Nanobody design against a Rikenellaceae peptidase domain

The surface covered by the binder lay near the target's N-terminus, where a loop led into a helix with both hydrophobic and charged side chains, flanked by the edge of a β-sheet. The target was a peptidase S24/S26A/S26B/S26C domain-containing protein from Rikenellaceae, and the binder was a 118-residue nanobody. All structures and outcomes described here were computed predictions, and none came from an assay.

Target sequence: MKRTVPNRMLFAETRDQLLAGREVVVRVLGQSMLPFFRSGSRITLRPLREGDLRRGHVVLGETDNGHFVVHRILTVGDERVTLLGDGNTVGTETIPRERIYGIVDCGRLHLWLAERWMRLRPLRRYPLAILRRICRK

Starting nanobody sequence: QVQLQESGGGLVQAGGSLRLSCAASGTISSIVAMGWYRQAPGKERELVAGILRSGRLLYADSVKSRFTISRDNAKNTVYLQMNSLKPEDTAVYYCAAYLRTDPYTEYWGQGTQVTVSS

Predicted complex (target, then binder):
């Protein structure tokens, strides 16, 4: 299924601001970051620093076809990083490291909970189905 | 507060051209991006073309060689020149503007209908 990202213009501007060294506040759209970020939640993206590309960190990335995602890092390879939304059970994105523009600062408890959530990947479809019905976005 | 007024829509035959205008008024100094989205019946709204404060241009792949976005800063107006129109371009075209706020604030026009007959 082909998707048009309605905020592509906004995220391209966000990329330009992050590359210029500025923080940007954006809204999470959709349910791809449930349960940690609901649709409409405000998140602050900051520019990347050395060492930021690590499993469990939430980043803004741009796919080869120009779509922007705010997803969690599953694995970090030499040249590419694999992302998955917290609200997804399948459908990873593998993105060149240079197309990751920003990061959400998350606290220690958040990262600990995120690791548990990542390890539950196939089984998390059940609580996600309930959450999607409740959140209806 | 920003108000966006679209104009220039209408009915045109396939292969024809239209030029859409979007005039911005109000507190426009904070606008960091402006552009055009479109929505056909039964479809989701999609980006058509955008222009960032940096001057960077964005285009949907389906319109890249046919449409041109431009900006007249003296008039606070963004234009979309649409050439070689196809029936698939039929949609309501919305102007959008994004302001640097925390988070970004988005403003939309009321939309202008573009209908391309075969």
């Amino acid at each position: 299924m082909k998707r048009t990202v309605p905020n592509r213009m906004l995220f391209a501007e966000t990329r330009d601001q992050l590359l210029a060294g500025r923080e940007v506040v954006v809204r999470v759209l959709g349910q791809s970051m449930l349960p940690f970020f609901r649709s409409g939640s405000r998140i602050t993206l900051r520019p990347l620093r050395e060492g930021d590309l690590r499993r469990g960190h939430v980043v803004l990335g741009e796919t080869d076809n120009g779509h922007f995602v705010v997803h969690r890092i599953l694995t970090v390879g030499d040249e590419r990083v694999t992302l998955l939304g917290d609200g997804n059970t399948v459908g990873t994105e593998t993105i060149p490291r240079e197309r990751i523009y920003g990061i959400v600062d998350c606290g220690r408890l958040h990262l600990w909970l995120a690791e548990r959530w990542m390890r539950l990947r196939p089984l998390r479809r059940y609580p996600l189905a309930i959450l999607r019905r409740i959140c209806r976005k | 507060q920003v108000q966006l007024q679209e104009s220039g829509g209408g009915l045109v035959q396939a292969g024809g051209s239209l030029r859409l205008s979007c005039a911005a008024s109000g507190t426009i100094s904070s606008i960091v991006a402006m552009g055009w989205y479109r929505q056909a019946p039964g479809k989701e709204r999609e980006l058509v073309a955008g222009i960032l404060r940096s001057g960077r241009l964005l285009y949907a792949d389906s319109v890249k060689s046919r449409f041109t976005i431009s900006r007249d800063n003296a008039k606070n107006t963004v234009y979309l020149q649409m050439n070689s129109l196809k029936p698939e371009d039929t949609a309501v075209y919305y102007c959008a503007a994004y302001l640097r706020t925390d988070p970004y604030t988005e403003y939309w026009g009321q939309g202008t209908q573009v209908t391309v007959s075969s």

Residues are numbered sequentially along each chain, without an antibody numbering scheme. In the starting model, the nanobody's framework, CDR1 and CDR2 lay along the target helix, from R8 to D16. CDR3 reached from that helix to the target's strand residues V24 to R27 and R42. Each step made one or more replacements in the parent sequence, meaning the best design up to that point.

The first step, Y59F, was predicted to match the parent sequence. This CDR2 residue formed a hydrogen bond to target R8 through its backbone, and phenylalanine kept that bond. The tyrosine hydroxyl thus appeared dispensable. The parent was retained.

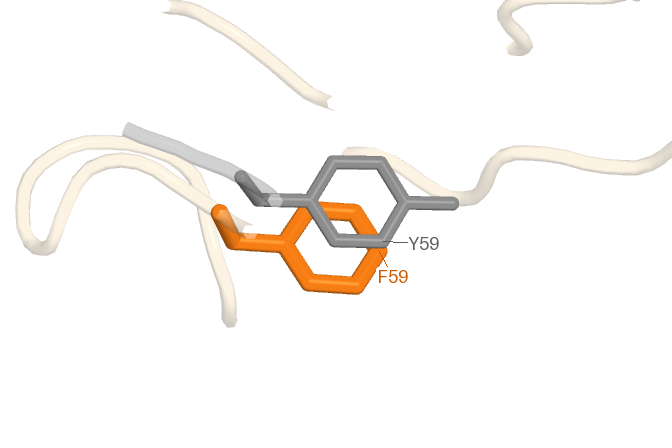
Y59F, with no target residue near enough to draw; close-ups show the old side chain in gray, the new one in orange and target residues in blue. Here and below, any dashes link polar atoms that lie close in one sampled model; the description keeps to bonds found in a majority of the models.

The replacement R53S was predicted to enhance affinity. Arginine at this CDR2 position had only grazed target E13, whereas serine formed hydrogen bonds to it through both backbone and side chain. A short hydroxyl-bearing residue probably let the loop settle against the glutamate. Elsewhere, binder Y37 gained hydrogen bonds to target N7 and the backbone of M9, and binder D102 gained a backbone hydrogen bond to target R42. R53S was carried forward.

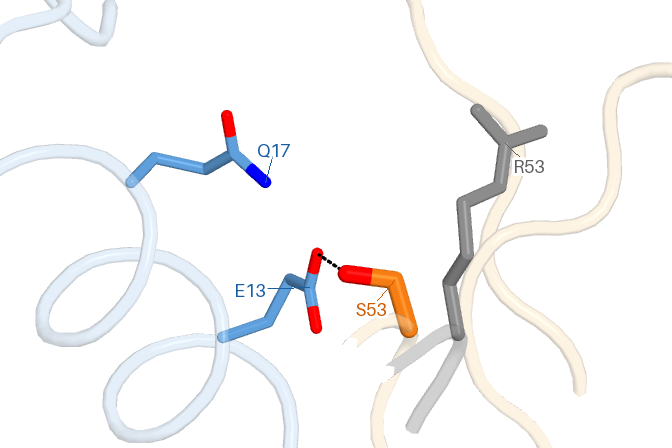
R53S with target E13 and Q17.

The modelled binding of the L58M variant paralleled that of the parent. Leucine in CDR2 had rested against target M9 and A12, and the longer, more flexible methionine also reached R8. Binder L47 gained contact with target M9, but binder S54 lost its hydrogen bond to target D16. These changes may have offset one another, and the replacement was not kept.

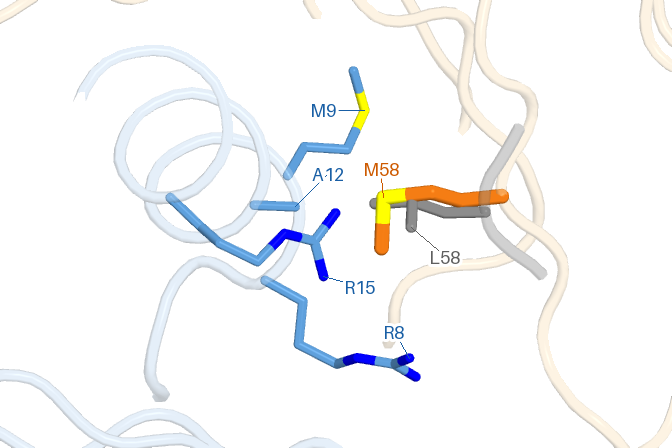
L58M with target R8, M9, A12 and R15.

The combination L58M/D102I/Y104L was placed above the parent in predicted binding. M58 again covered target R8, M9 and A12. In CDR3, I102 kept the aspartate's contact with target V25 but gave up its backbone hydrogen bond to R42. L104 retained the tyrosine's contacts with target L10, E13 and V24 and added a backbone-to-backbone hydrogen bond with V25. Aliphatic side chains plausibly suited this valine-rich strand and allowed the main chains to meet. Because L58M alone had been neutral, the CDR3 pair was the likelier source of the gain, although its members were not tested separately. All three replacements entered the parent sequence.

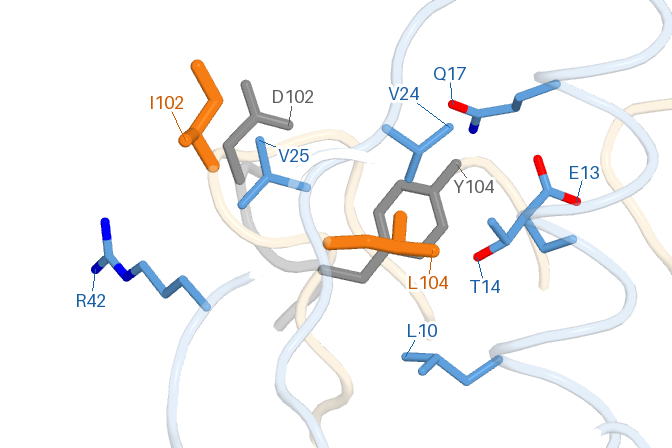
Y104L and D102I with target L10, E13, T14, Q17, V24, V25 and R42.

Between the parent and the G35A variant, the parent was by far the better predicted binder. Glycine at this CDR1 position had lightly brushed target M9. Alanine made no stable target contact, and the nanobody adopted a different pose. Even a methyl group may have been too much for the space that accommodated the methionine. Glycine stayed.

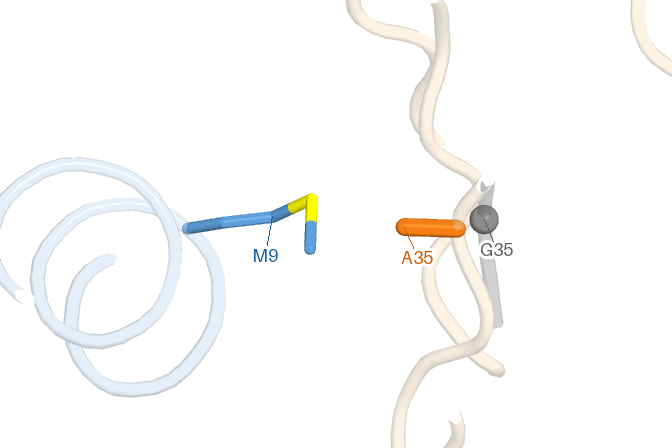
G35A with target M9, the old binder superimposed on the new pose.

With L57I, predicted binding held steady. Neither leucine nor isoleucine at this CDR2 position made lasting contact with the target, which probably explained the tolerance. The neighboring binder residue M58 lost contact with target M9 at no evident cost. The parent was unchanged.

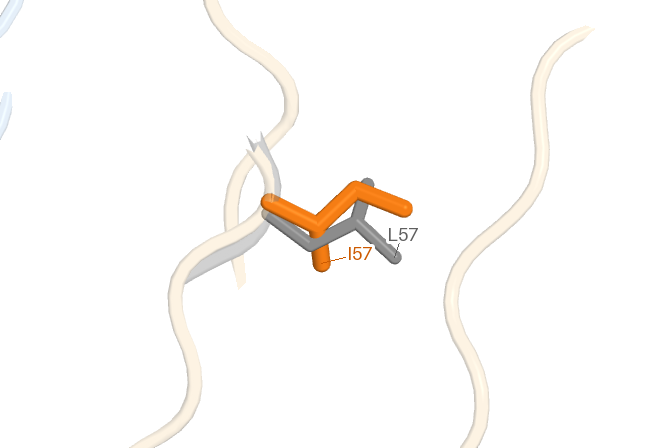
L57I, with no target residue close enough to be drawn.

The reversion S53R was predicted to underperform the parent. Arginine kept the backbone hydrogen bond to target E13 but lost the one made by the serine side chain. Binder S54 also lost its hold on target D16, while binder I102 gained a backbone hydrogen bond to target R42. Together with the earlier R53S step, this suggested that a well-placed hydroxyl served better here than a long side chain of complementary charge. Serine was retained.

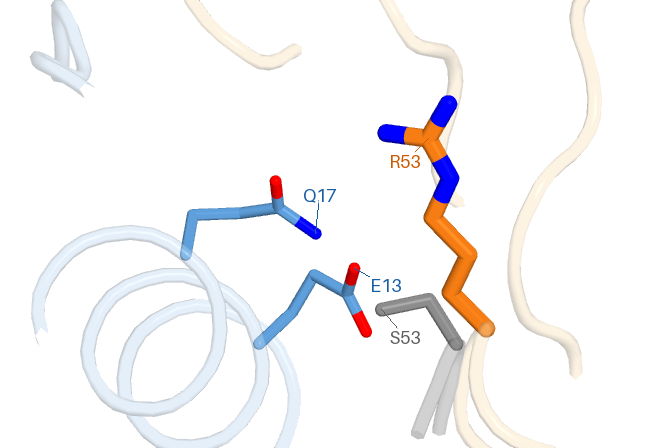
S53R with target E13 and Q17.

The replacement L52Y was predicted to lower affinity sharply. Leucine in CDR2 had fitted against target A12 and E13. Tyrosine instead lay against M9 and E13 and formed a hydrogen bond to the M9 backbone, with the nanobody in a different pose. The ring was probably too large for the close fit over the alanine, and the new bond did not compensate. The variant was discarded.

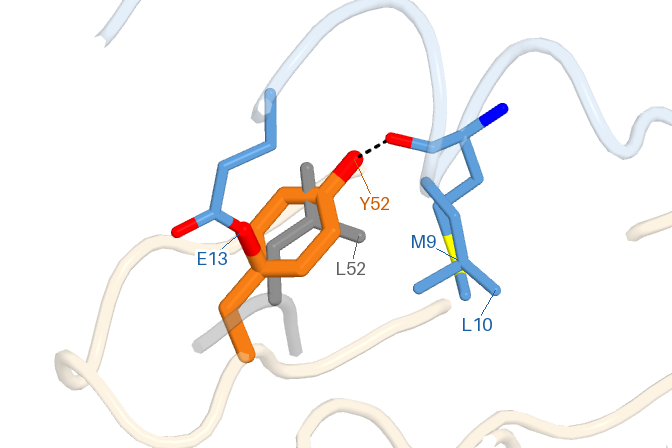
L52Y with target M9, L10 and E13, the old binder superimposed on the new pose.

The Y98F variant fell far short of the parent in modelled binding. Tyrosine in CDR3 had covered target M9 and L10, whereas phenylalanine contacted P6 and M9 in a shifted pose. Binder R100 gained a salt bridge to target E13 and contacts with T14 and V24. However, hydrogen bonds were lost from binder Y37, S53 and S54 to target M9, E13 and D16, respectively. The displacement along the helix probably outweighed the gains, though the contacts did not reveal why so small a change caused it. Y98F was not adopted.

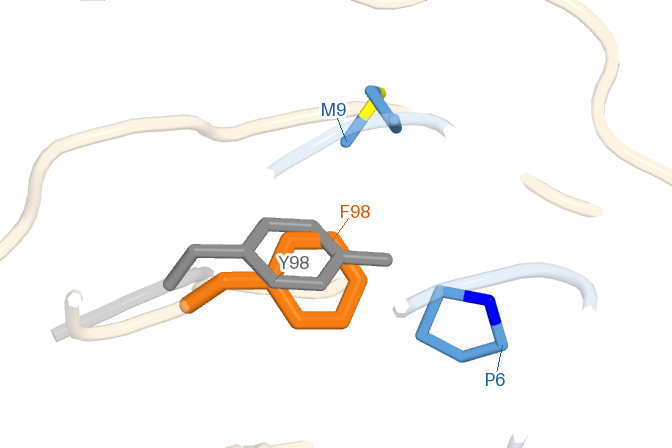
Y98F with target P6 and M9, the old binder superimposed on the new pose.

The prediction for R100Y placed it far below the parent. This CDR3 arginine had sat near target R22, so removing a like charge might have seemed helpful. Yet the tyrosine variant yielded no reliable model of the complex, leaving no contacts to explain the loss. Arginine remained.

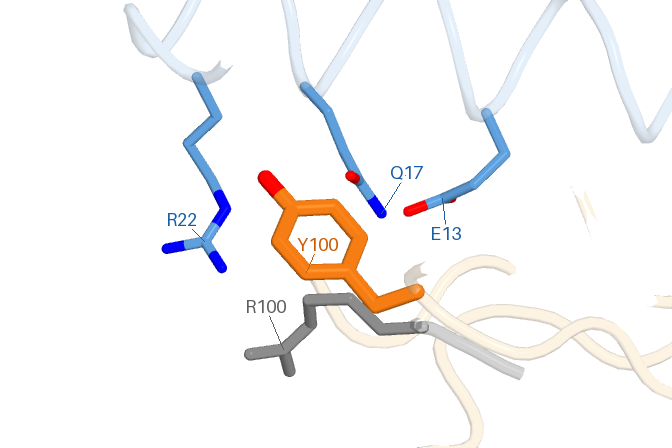
R100Y with target E13, Q17 and R22, the variant superimposed on the earlier design's pose.

Of the parent and L57I/M58L/Y98F, the parent was expected to bind much better. I57 remained out of contact, L58 touched only target M9 where methionine had also covered R8 and A12, and F98 again exchanged target L10 for P6. Binder L104 lost contact with target E13, and binder E106 lost a hydrogen bond to target N7. The exchanges at positions 57 and 58 had each been neutral before, whereas Y98F alone had been very damaging, making it the probable cause. None was kept.

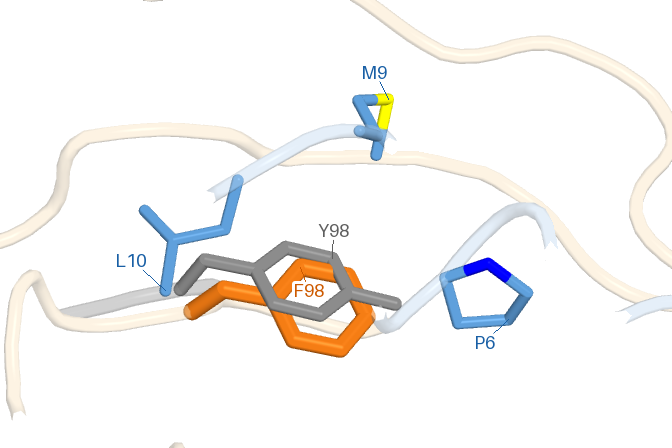
Y98F with target P6, M9 and L10, the old binder superimposed on the new pose.

With S53P/R56Q/R100K, predicted binding deteriorated severely. No dependable pose emerged, so only the former contacts could guide interpretation. Proline lacks both a hydroxyl and a backbone NH, and could not reproduce serine's bonding to target E13. Glutamine at CDR2 position 56 removed a like charge near target R15 but also the charge needed for a salt bridge to D16. Lysine at position 100 preserved the positive charge near target R22. The loss could not be assigned to any one replacement, and the parent stood.

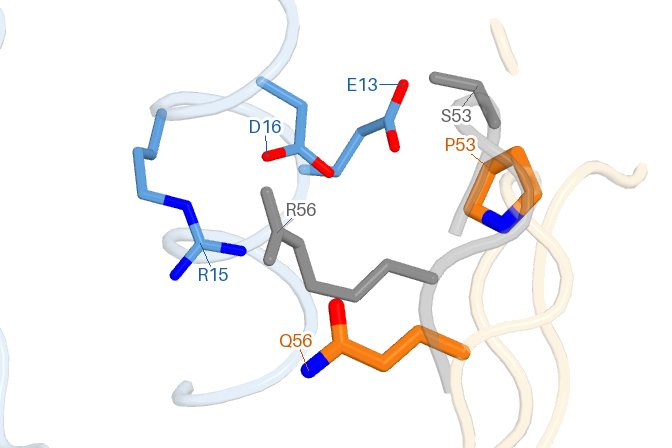
R56Q and S53P with target E13, R15 and D16.

The pair I28T/Y98V was predicted to outperform the parent. Position 28 in CDR1 made no persistent target contact with either side chain. V98 kept the tyrosine's contacts with target M9 and L10, showing that the modelled fit required neither a ring nor a hydroxyl. Binder A33 and E106 gained contact with target M9, and binder L47 with target R8, while binder M58 lost target M9 and binder L104 lost target E13. The compact valine may have let its neighbors close around the methionine, although its effect was not separated from that of I28T. Both replacements were carried forward.

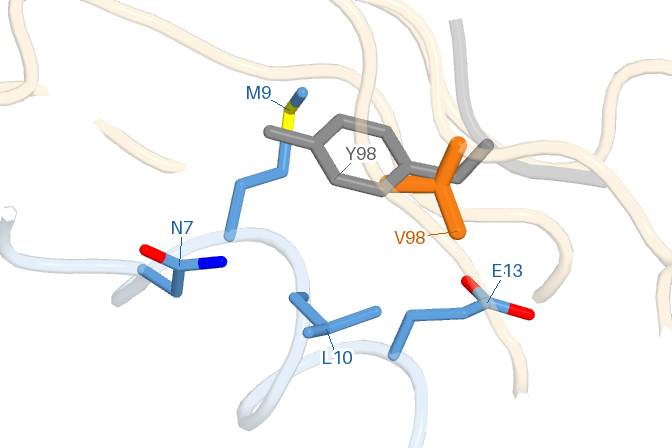
Y98V with target N7, M9, L10 and E13.

The replacement P103F was computed to be affinity-lowering. Proline in CDR3 had lain across target V25, V26, R27 and R42. Phenylalanine lost V26, and the adjacent binder I102 lost target V25. New contacts from binder E44 to target V5, and from binder L104 to target E13 and T14, did not make up for this. Proline's small, rigid ring probably held the loop against the strand, and it was retained.

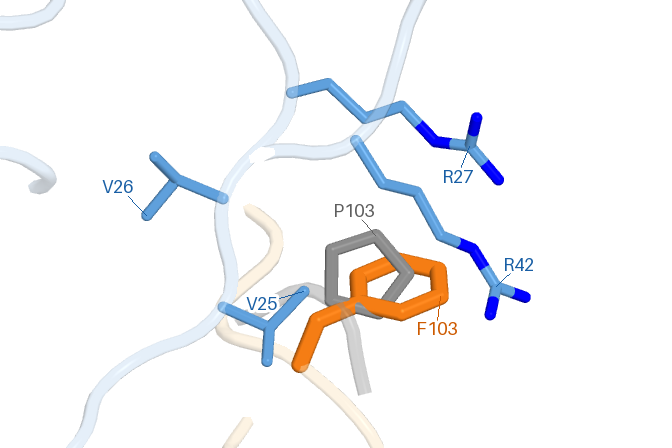
P103F with target V25, V26, R27 and R42.

The M58K variant greatly underperformed the parent in predicted binding. Methionine had lain against target R8 and A12, and with lysine no credible pose was found. Since both leucine and methionine had been accepted here, the likely difficulty was a positive charge at a nonpolar contact near target R8 and R15. Methionine stayed.

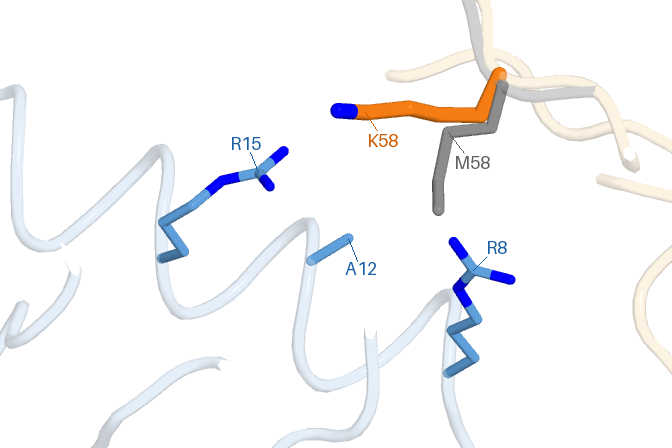
M58K with target R8, A12 and R15, the variant superimposed on the earlier design's pose.

Modelling placed V32Y/R56K/P103G below the parent. In CDR1, Y32 kept the valine's contact with target E13 and added Q17. K56 preserved the salt bridge to target D16 and remained near R15. G103 only skimmed target V25, giving up the proline's broad coverage of the sheet. Binder L104 regained target E13, but binder L52, S54 and I102 lost their interactions with target E13, D16 and V25, respectively. The result was consistent with a role for proline, but did not isolate it. The set was discarded.

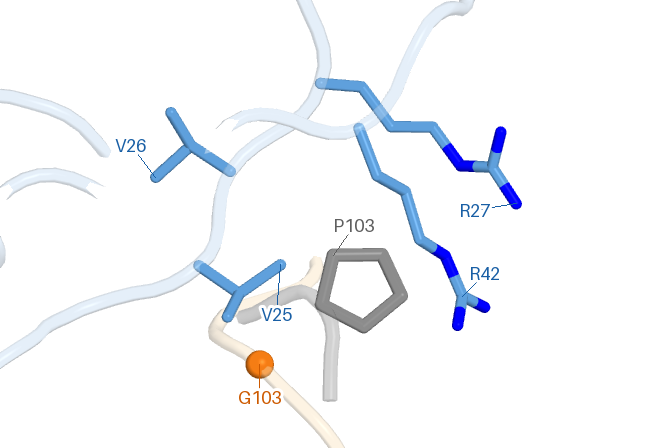
P103G with target V25, V26, R27 and R42.

Between S53T/L104G and the parent, the better predicted binder was the parent. Despite its hydroxyl, T53 merely grazed target E13 and Q17, perhaps hindered by its extra methyl group. G104 lost the leucine's contact with target V24 and its main-chain bond to V25, keeping only faint contact with L10 and the target's N-terminal segment. The pose shifted, with binder L52 and M58 moving onto target M9 and binder R100 onto target L10. Binder I102 and P103 left target V25, and binder Y37 lost its bond to the target M9 backbone. Either replacement could have contributed, and neither was kept.

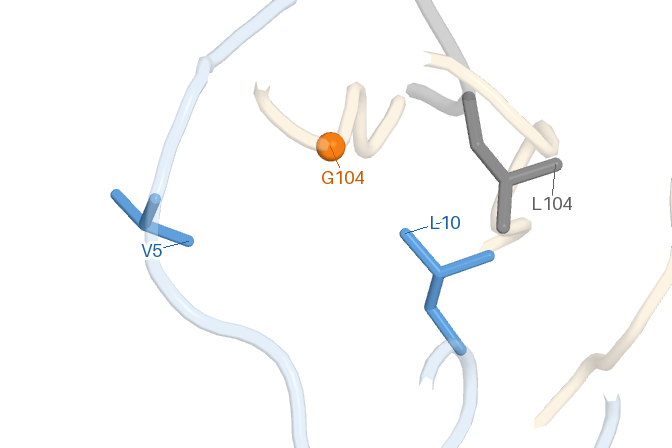
L104G with target V5 and L10, the old binder superimposed on the new pose.

The best design overall was therefore I28T/R53S/L58M/Y98V/D102I/Y104L. It was predicted to bind far better than the starting nanobody, and its interface was modelled with confidence.

Final nanobody sequence: QVQLQESGGGLVQAGGSLRLSCAASGTTSSIVAMGWYRQAPGKERELVAGILSSGRLMYADSVKSRFTISRDNAKNTVYLQMNSLKPEDTAVYYCAAVLRTIPLTEYWGQGTQVTVSS

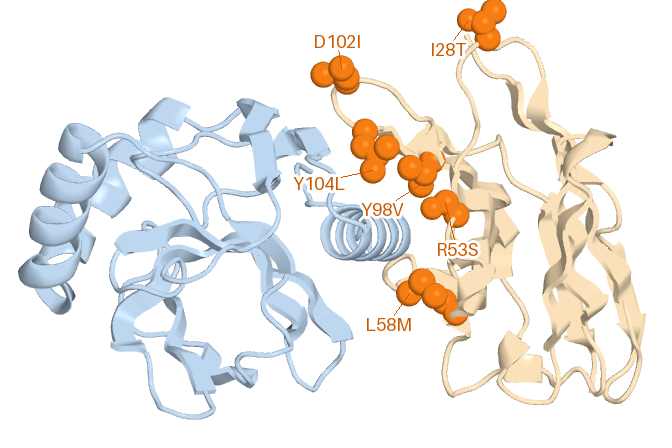
The whole final complex, with the target in pale blue, the binder in pale orange and side chains that differ from the start as orange spheres.

The predictions favored a close, largely nonpolar fit around target M9 and L10, supplied by binder A33, Y37, L47, V98 and E106, with Y37 also bonding to the M9 backbone and glycine at position 35 leaving room. Along the rest of the target helix, they favored leucine at binder position 52 and methionine or leucine at 58 over A12, serine at 53 to bond with E13, and S54 with a positive residue at 56 facing D16. At the target's sheet edge, they favored aliphatic residues at binder positions 102 and 104 flanking proline at 103, with the main chain of 104 bonded to target V25.

The predictions disfavored added bulk at binder positions 35 and 52, arginine at 53, lysine at 58, phenylalanine at 98 or 103, and tyrosine in place of R100. Combinations that put glycine at 103 or 104, or proline or threonine at 53, also fared worse. Conservative replacements at 57 and 59 made little difference. Overall, the models favored side chains that let the nanobody hold the helix and the strand at once, and new contacts did not repay a disturbed pose.